Q: Which surface of the target does this nanobody cover?

A: A mostly helical face of the ribosomal subunit interface protein from Betaproteobacteria, where exposed aromatic side chains lie beside acidic ones. All structures and binding effects here are computed rather than measured.

Q: I have the sequences, each numbered sequentially along its chain, without an antibody scheme.

Target: MKIDIRSQGITVSDDLREHIERCVNFGLDWAEHDVDRIVVSLSDINGPRGGNDKRCHLRIPLSRMRDVVIEEVACDLQAAIAHAVDRAAGSLERSLSRQREFGPTPVFSAEE

Starting binder: EVQLVESGGGLVQAGGSLRLSCVASGITVSTSRLAWYRQPPGNERDWVATIMPGGTYYADSVKGRFTVSRDNAKNTLYLQMNSLEPEDTATYYCWDFRSGIWGQGTLVTVSS

A model of the two together, with the target as the first chain:
């Protein structure tokens, strides 16, 4: 599984990169046959003042159904990443289950 | 705080069966994303199986032989291992995705 990390206003240290890789690998190992790539986009939306000012946008491109897209905003970026991966895993599992039974996922259920 | 305690490991002959237990505290097993991993001697941890609210998922190497289940009253995750092979020899760990907490592991040795 390839992990594409993008950032805007945030420095991606070696420690942060390792955290992202651990979350993604352990969170999505069960879907290794369905997921080739994940895009993790990090941004600082309100500057260094604190509050809920870090954003993690996570996208899983899928070939035969809608991409899984999750957005988390939190003051603790590492927590936002872990929570985003947790939500993405749940959304992906629901989408794969529906595809097995019914076909393509409706527009509003797997996105946003 | 989250704690996971594995048990049930031991020495078993090839073709035999063993059931591992993972007793959880600090989380509710019925609503959690939990996994079994294993670490063969001298190797990295390998994914074995994952249980999610929507279903169960298995690595190809254990499909048809291993079954994950849970007992909500005891807040316990199980791994039923049948048709064991020497290649299944490893320390088995349960893992909680949300907290990132691992158990201490339980050793399974399969003799030929």
């Amino acid at each position: 599984m390839k992990i594409d990390i993008r950032s805007q206003g945030i420095t991606v240290s070696d420690d942060l990169r390792e955290h992202i890789e651990r979350c993604v690998n352990f969170g999505l190992d069960w879907a290794e046959h369905d997921v080739d790539r994940i895009v993790v986009s990090l941004s600082d939306i309100n500057g260094p003042r604190g509050g809920n000012d870090k954003r993690c946008h996570l996208r899983i491109p899928l070939s035969r159904m809608r991409d899984v897209v999750i957005e988390e905003v939190a003051c603790d970026l590492q927590a936002a990443i872990a929570h985003a991966v947790d939500r993405a895993a749940g959304s992906l599992e629901r989408s794969l289950s529906r595809q097995r039974e019914f076909g393509p996922t409706p527009v509003f259920s797997a996105e946003e | 705080e989250v704690q996971l305690v594995e048990s049930g490991g031991g020495l078993v002959q090839a073709g035999g069966s063993l059931r591992l237990s993972c007793v959880a505290s600090g989380i509710t097993v019925s609503t959690s994303r939990l996994a079994w991993y294993r670490q063969p001697p001298g190797n990295e941890r390998d994914w074995v199986a994952t249980i999610m609210p929507g279903g169960t998922y298995y690595a190809d190497s254990v499909k048809g032989r291993f079954t994950v289940s849970r007992d909500n009253a005891k807040n316990t995750l199980y791994l039923q291992m049948n048709s064991l092979e020497p290649e299944d020899t490893a320390t088995y760990y349960c893992w909680d995705f949300r907290s990132g907490i691992w158990g201490q592991g339980t050793l399974v040795t399969v003799s030929s």

How do they meet?

A: The binder's Tyr37, Trp95, Phe97 and Trp102 gather around target Phe26, while its Trp47, Thr50, Met52 and Tyr57 cover target Trp30. Binder Arg33 forms a salt bridge with target Asp86, and binder Tyr57 hydrogen-bonds to target Glu93.

Q: What happens to binding when the binder carries Gly54Leu?

A: Predicted binding improves. Glycine in this CDR2 position only grazes target Glu93, whereas leucine makes a backbone hydrogen bond to it and rests against both Glu93 and Arg94. Covering the nonpolar stems of those charged residues may explain the gain. This becomes the best design so far.

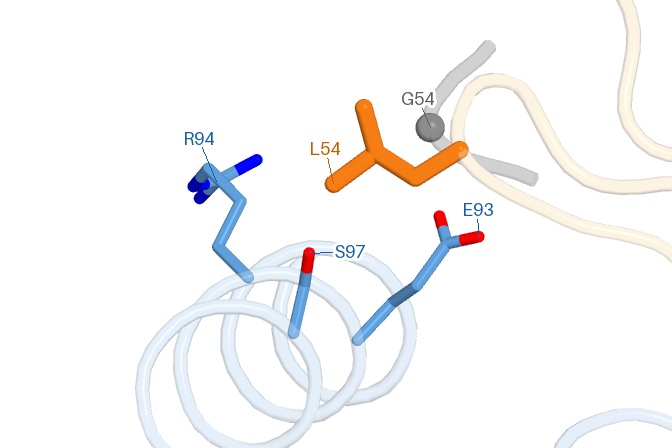
Gly54Leu beside target Glu93, Arg94 and Ser97, with the old side chain gray, the new one orange and target residues blue. In every panel, a dashed line is a polar contact in that particular model; the discussion ignores those that don't recur across predictions.

Q: Is that design improved by Pro53Tyr?

A: It appears not; modelled binding worsens sharply. The CDR2 proline hardly meets target Glu93, yet the tyrosine variant cannot be placed reliably. So small a contact does not explain the loss, and proline stays.

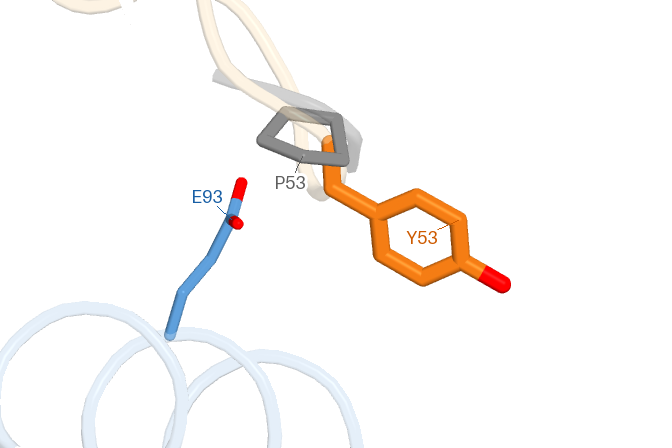
Pro53Tyr near target Glu93, with the variant laid onto the earlier design's pose.

Q: Would Leu54Phe/Gly55Ala/Phe97Leu disrupt binding?

A: Yes, severe disruption is predicted, with no dependable pose. Beforehand, binder Leu54 and Gly55 make backbone hydrogen bonds to target Glu93, and Phe97 in CDR3 lies against target Phe26, Gly27 and Asp86. Two patches change together, so no single edit takes the blame, and none is kept.

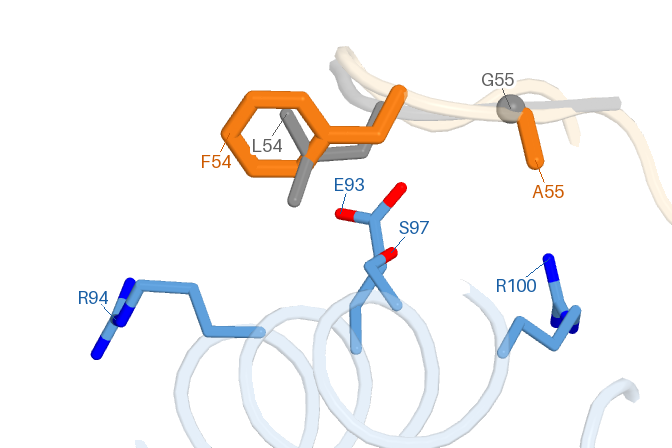
Leu54Phe/Gly55Ala with target Glu93, Arg94, Ser97 and Arg100.

Q: What happens with Pro53Glu/Arg98Tyr?

A: Binding is expected to improve. Binder Glu53 gains a backbone hydrogen bond to target Glu93, despite their like charges, and binder Tyr57 gains packing there too. In CDR3, Arg98 gives up a salt bridge with target Asp86, which tyrosine only brushes. Either edit could be responsible, and both enter the best design so far.

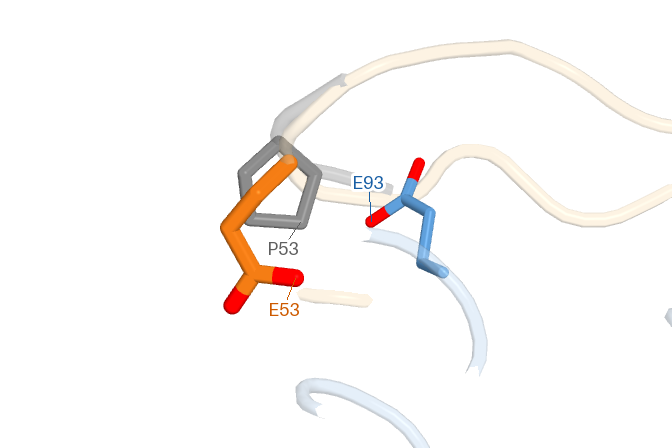
Pro53Glu beside target Glu93.

Q: Is the binder improved by Met52Leu/Phe97Ile?

A: Apparently not; computed binding stays about level. Leu52 in CDR2 keeps methionine's contacts with target Trp30 and Glu93 but loses Ala89, while Ile97 touches target Gly27, Val85 and Asp86 as phenylalanine does. Binder Tyr98 gains a hydrogen bond to target His83, and binder Asp60 loses one to target His33. Such exchanges may cancel out, and the edits are left behind.

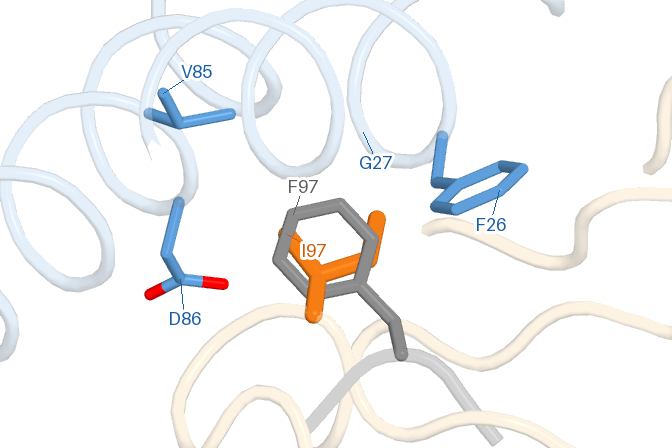
Phe97Ile among target Phe26, Gly27, Val85 and Asp86.

Q: Would Glu53His/Tyr98Arg disrupt binding?

A: Yes, predicted binding weakens. His53 keeps the backbone bond to target Glu93 and removes the like-charge pairing, but the restored Arg98 finds no stable partner, where tyrosine lightly touches target Asp86. These contacts do not clearly explain the decline. Glu53 and Tyr98 remain.

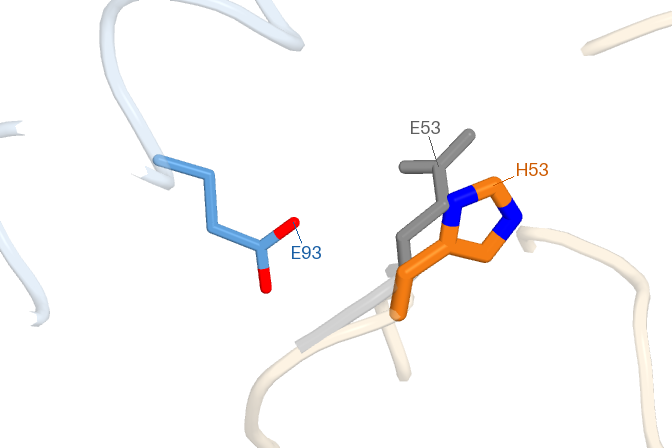
Glu53His beside target Glu93.

Q: What happens when the binder carries Phe97Ile alone?

A: Modelled binding deteriorates greatly, so it is not kept. The pose shifts, isoleucine holds none of phenylalanine's contacts with target Gly27, Val85 and Asp86, and binder Arg33 loses its hydrogen bond to the Asp86 backbone. The same edit is tolerated alongside Met52Leu, which suggests that the two positions jointly influence how the binder sits.

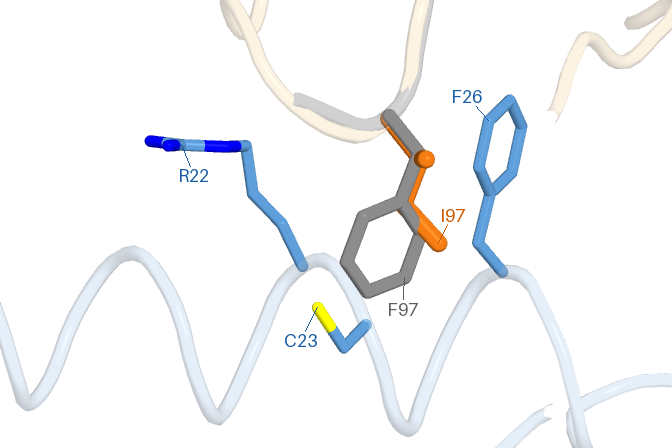
Phe97Ile with target Arg22, Cys23 and Phe26, the old binder laid onto the new pose.

Q: Does Tyr57Glu/Tyr98Arg improve the binder?

A: No, binding is predicted to be far worse. Tyr57 in CDR2 spans target Trp30 and Glu93; glutamate still touches Trp30 but trades Glu93 for a salt bridge with target Arg100. Binder Gly55 also loses its bond to Glu93, and Met52 its contact with target Ala89. Arg98 pairs with target Asp86, but the new salt bridges seem a poor exchange for the CDR2 contacts. Neither edit stays.

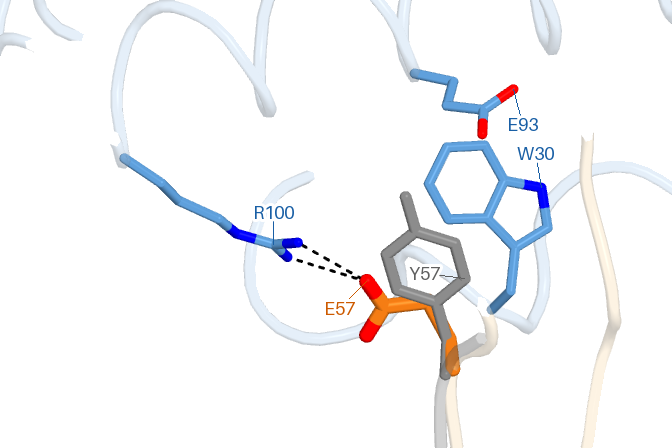
Tyr57Glu with target Trp30, Glu93 and Arg100.

Q: Would Arg33Leu/Met52Leu/Phe97Ile disrupt binding?

A: Yes, computed binding falls steeply, and this variant is dropped without a credible pose. Arg33 in CDR1 holds target Asp86 through a salt bridge and a hydrogen bond to its backbone, neither of which a leucine side chain can supply. Since the other two edits together are roughly neutral, losing arginine is the likely cause.

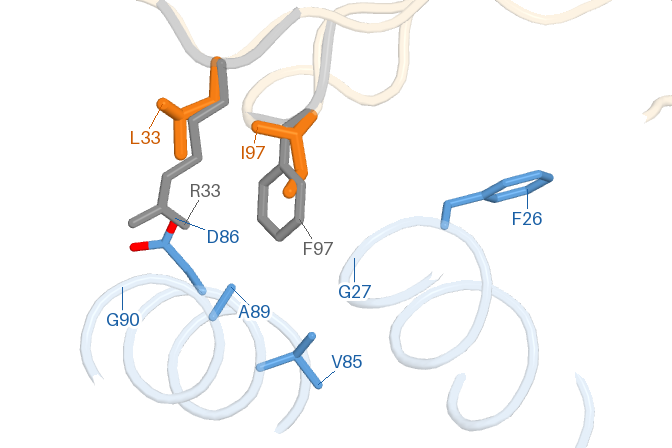
Arg33Leu/Phe97Ile laid onto the earlier design's pose, with target Phe26, Gly27, Val85, Asp86, Ala89 and Gly90.

Q: What happens with Ala59Arg/Trp95Lys/Tyr98His?

A: Binding is expected to deteriorate badly, and no reliable placement emerges. Binder Ala59 and Tyr98 only skim target Glu32 and Asp86, respectively, whereas Trp95 in CDR3 leans on target Phe26. Putting a charge in that aromatic cluster is plausibly costly, though its effect is not isolated. All three are discarded.

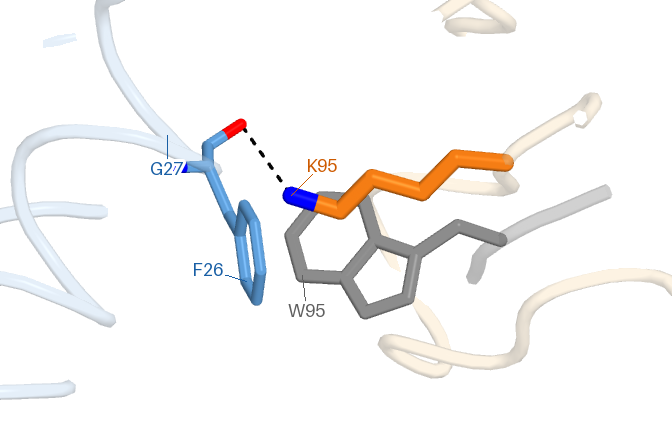
Trp95Lys beside target Phe26 and Gly27.

Q: Is the binder improved by Gly55Leu/Trp95Phe?

A: It appears not; predicted binding is much weaker and the pose uncertain. Leucine may strain the turn where Gly55 bonds to target Glu93, or phenylalanine may cover target Phe26 less well than the larger tryptophan. Neither is carried forward.

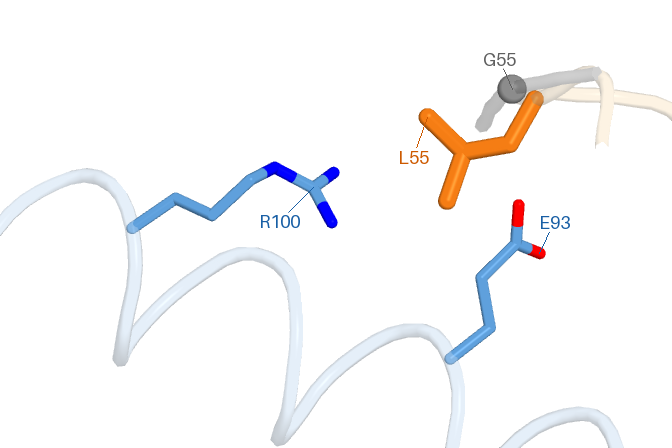
Gly55Leu laid onto the earlier design's pose, near target Glu93 and Arg100.

Q: Would Glu53Ile disrupt binding?

A: Yes, the predicted loss is large. Glutamate makes a backbone bond to target Glu93, while the isoleucine variant has no trustworthy pose. Together with the tyrosine result, this suggests that bulky, largely nonpolar side chains suit this loop position poorly. Glutamate stays.

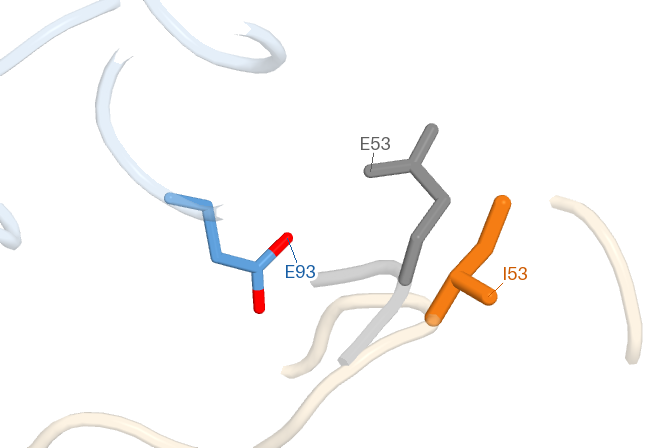
Glu53Ile laid onto the earlier design's pose, beside target Glu93.

Q: What happens when the binder carries Met52Leu/Ser99Asn?

A: Modelled binding deteriorates, and the pair is set aside. Leu52 again loses target Ala89, and neither serine nor asparagine at CDR3 position 99 steadily touches the target. Binder Tyr98 gains target His83, while binder Trp47 and Asp60 lose target Glu32 and His33. Similar changes accompany the neutral Met52Leu/Phe97Ile, so they leave this decline unexplained.

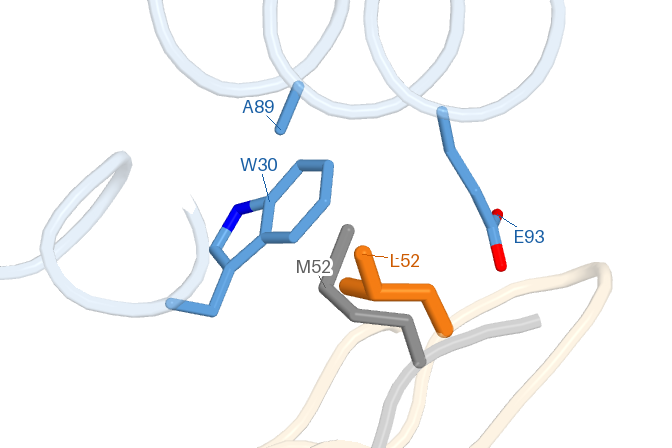
Met52Leu with target Trp30, Ala89 and Glu93.

Q: Does Gly55Val improve the binder?

A: No, computed binding worsens greatly. Valine keeps the backbone bond to target Glu93, but nearby binder Tyr57 loses both its hydrogen bond and its packing there. A branched side chain may distort CDR2, and new contact between binder Tyr98 and target His83 does not appear to compensate. Glycine remains.

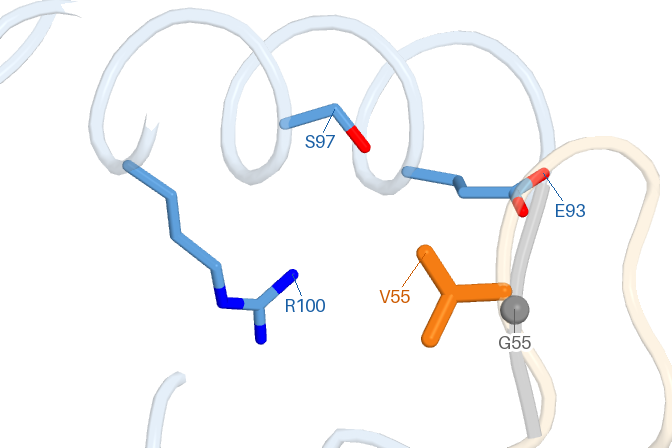
Gly55Val with target Glu93, Ser97 and Arg100.

Q: Would Arg33Val/Met52Val disrupt binding?

A: Yes, heavy disruption is predicted, leaving no convincing pose. Valine cannot reproduce arginine's salt bridge with target Asp86, and it may be too short to span target Trp30, Ala89 and Glu93 as methionine does. Either loss could matter, and both edits are dropped.

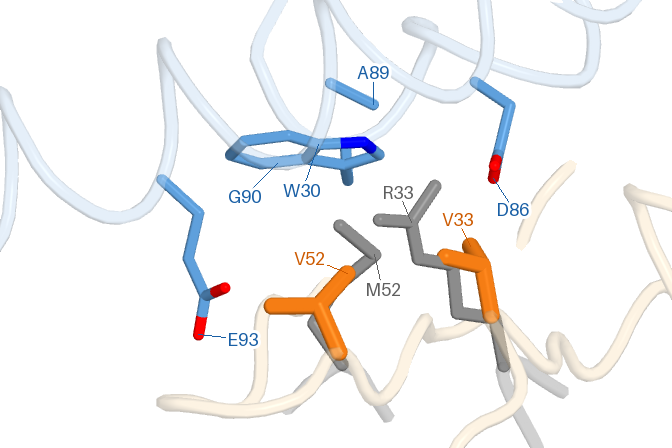
Arg33Val/Met52Val with target Trp30, Asp86, Ala89, Gly90 and Glu93.

Q: What happens with Met52Leu/Phe97Ser/Gly100Ala?

A: Predicted binding improves. Binder Ser97 gives up phenylalanine's contacts with target Gly27 and Val85 but hydrogen-bonds to Asp86, a natural partner for a hydroxyl. Binder Ala100 in CDR3 just reaches target His19, Cys23 and Ala82, where glycine has no lasting contact. Leu52 keeps target Trp30 and Glu93, and the binder again gains target His83 while losing contacts to Glu32 and His33. The serine bond may help, but no edit is isolated. All three join the best design so far.

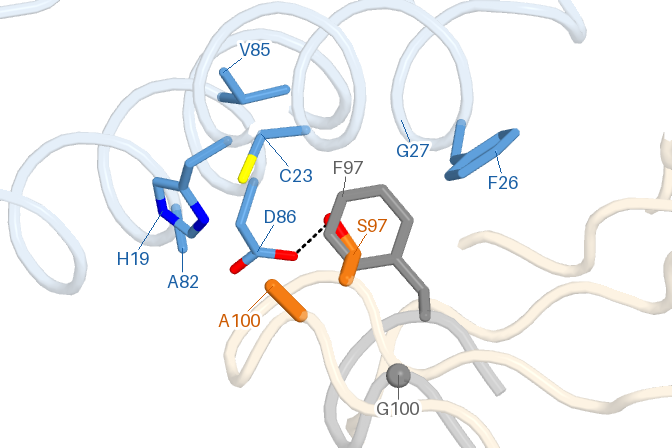
Phe97Ser/Gly100Ala with target His19, Cys23, Phe26, Gly27, Ala82, Val85 and Asp86.

Q: Is that design improved by Arg33His/Trp95Met/Tyr98Ser?

A: It appears not; expected binding is far weaker, with no settled placement. The edits replace Arg33, paired with target Asp86; Trp95, against target Phe26 and Gly27; and Tyr98, bonded to target His83. The smaller replacements may fall short of those partners, and none is kept.

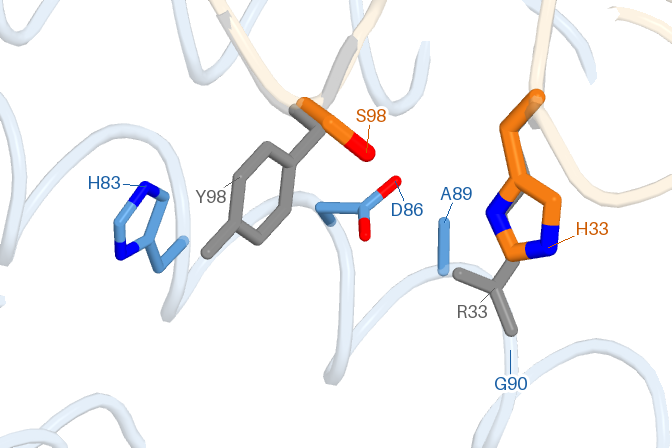
Arg33His/Tyr98Ser laid onto the earlier design's pose, with target His83, Asp86, Ala89 and Gly90.

Q: Which design comes out best overall?

A: The one carrying Met52Leu/Pro53Glu/Gly54Leu/Phe97Ser/Arg98Tyr/Gly100Ala. It is predicted to bind far better than the start, with a confidently modelled interface.

Final binder: EVQLVESGGGLVQAGGSLRLSCVASGITVSTSRLAWYRQPPGNERDWVATILELGTYYADSVKGRFTVSRDNAKNTLYLQMNSLEPEDTATYYCWDSYSAIWGQGTLVTVSS

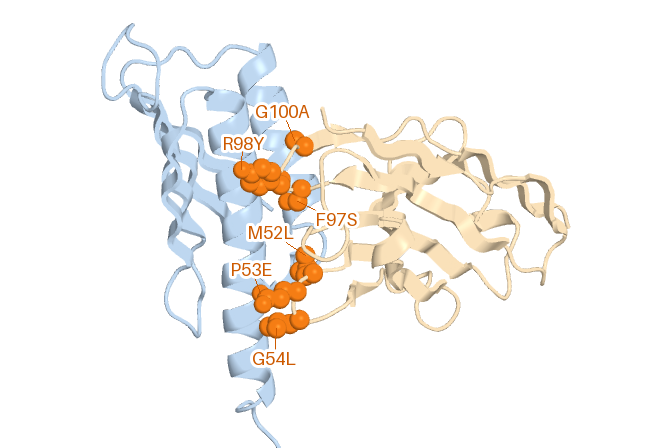
The whole final complex, with the target pale blue, the binder pale orange and side chains that differ from the start as orange spheres.

Q: What does this target want from a binder?

A: The predictions favor aromatic and nonpolar cover for its exposed rings: binder Tyr37, Trp95 and Trp102 around target Phe26, and binder Trp47, Leu52 and Tyr57 over target Trp30. Target Glu93 takes backbone hydrogen bonds from binder positions 53 to 55, plus a bond from Tyr57. The favored residues there are glutamate at 53, which pairs with target Arg94 in the final design, leucine at 54 and glycine at 55. Around target Asp86 and His83, the favored set is polar, with a positive Arg33 and hydrogen-bonding Ser97 and Tyr98.

The predictions argue against removing the binder's Arg33, putting bulky nonpolar residues at 53 or enlarging Gly55. Replacing Trp95 or Tyr57 also fares badly, though only seen alongside other edits. Position 97 appears to depend on position 52, so those two are best judged together.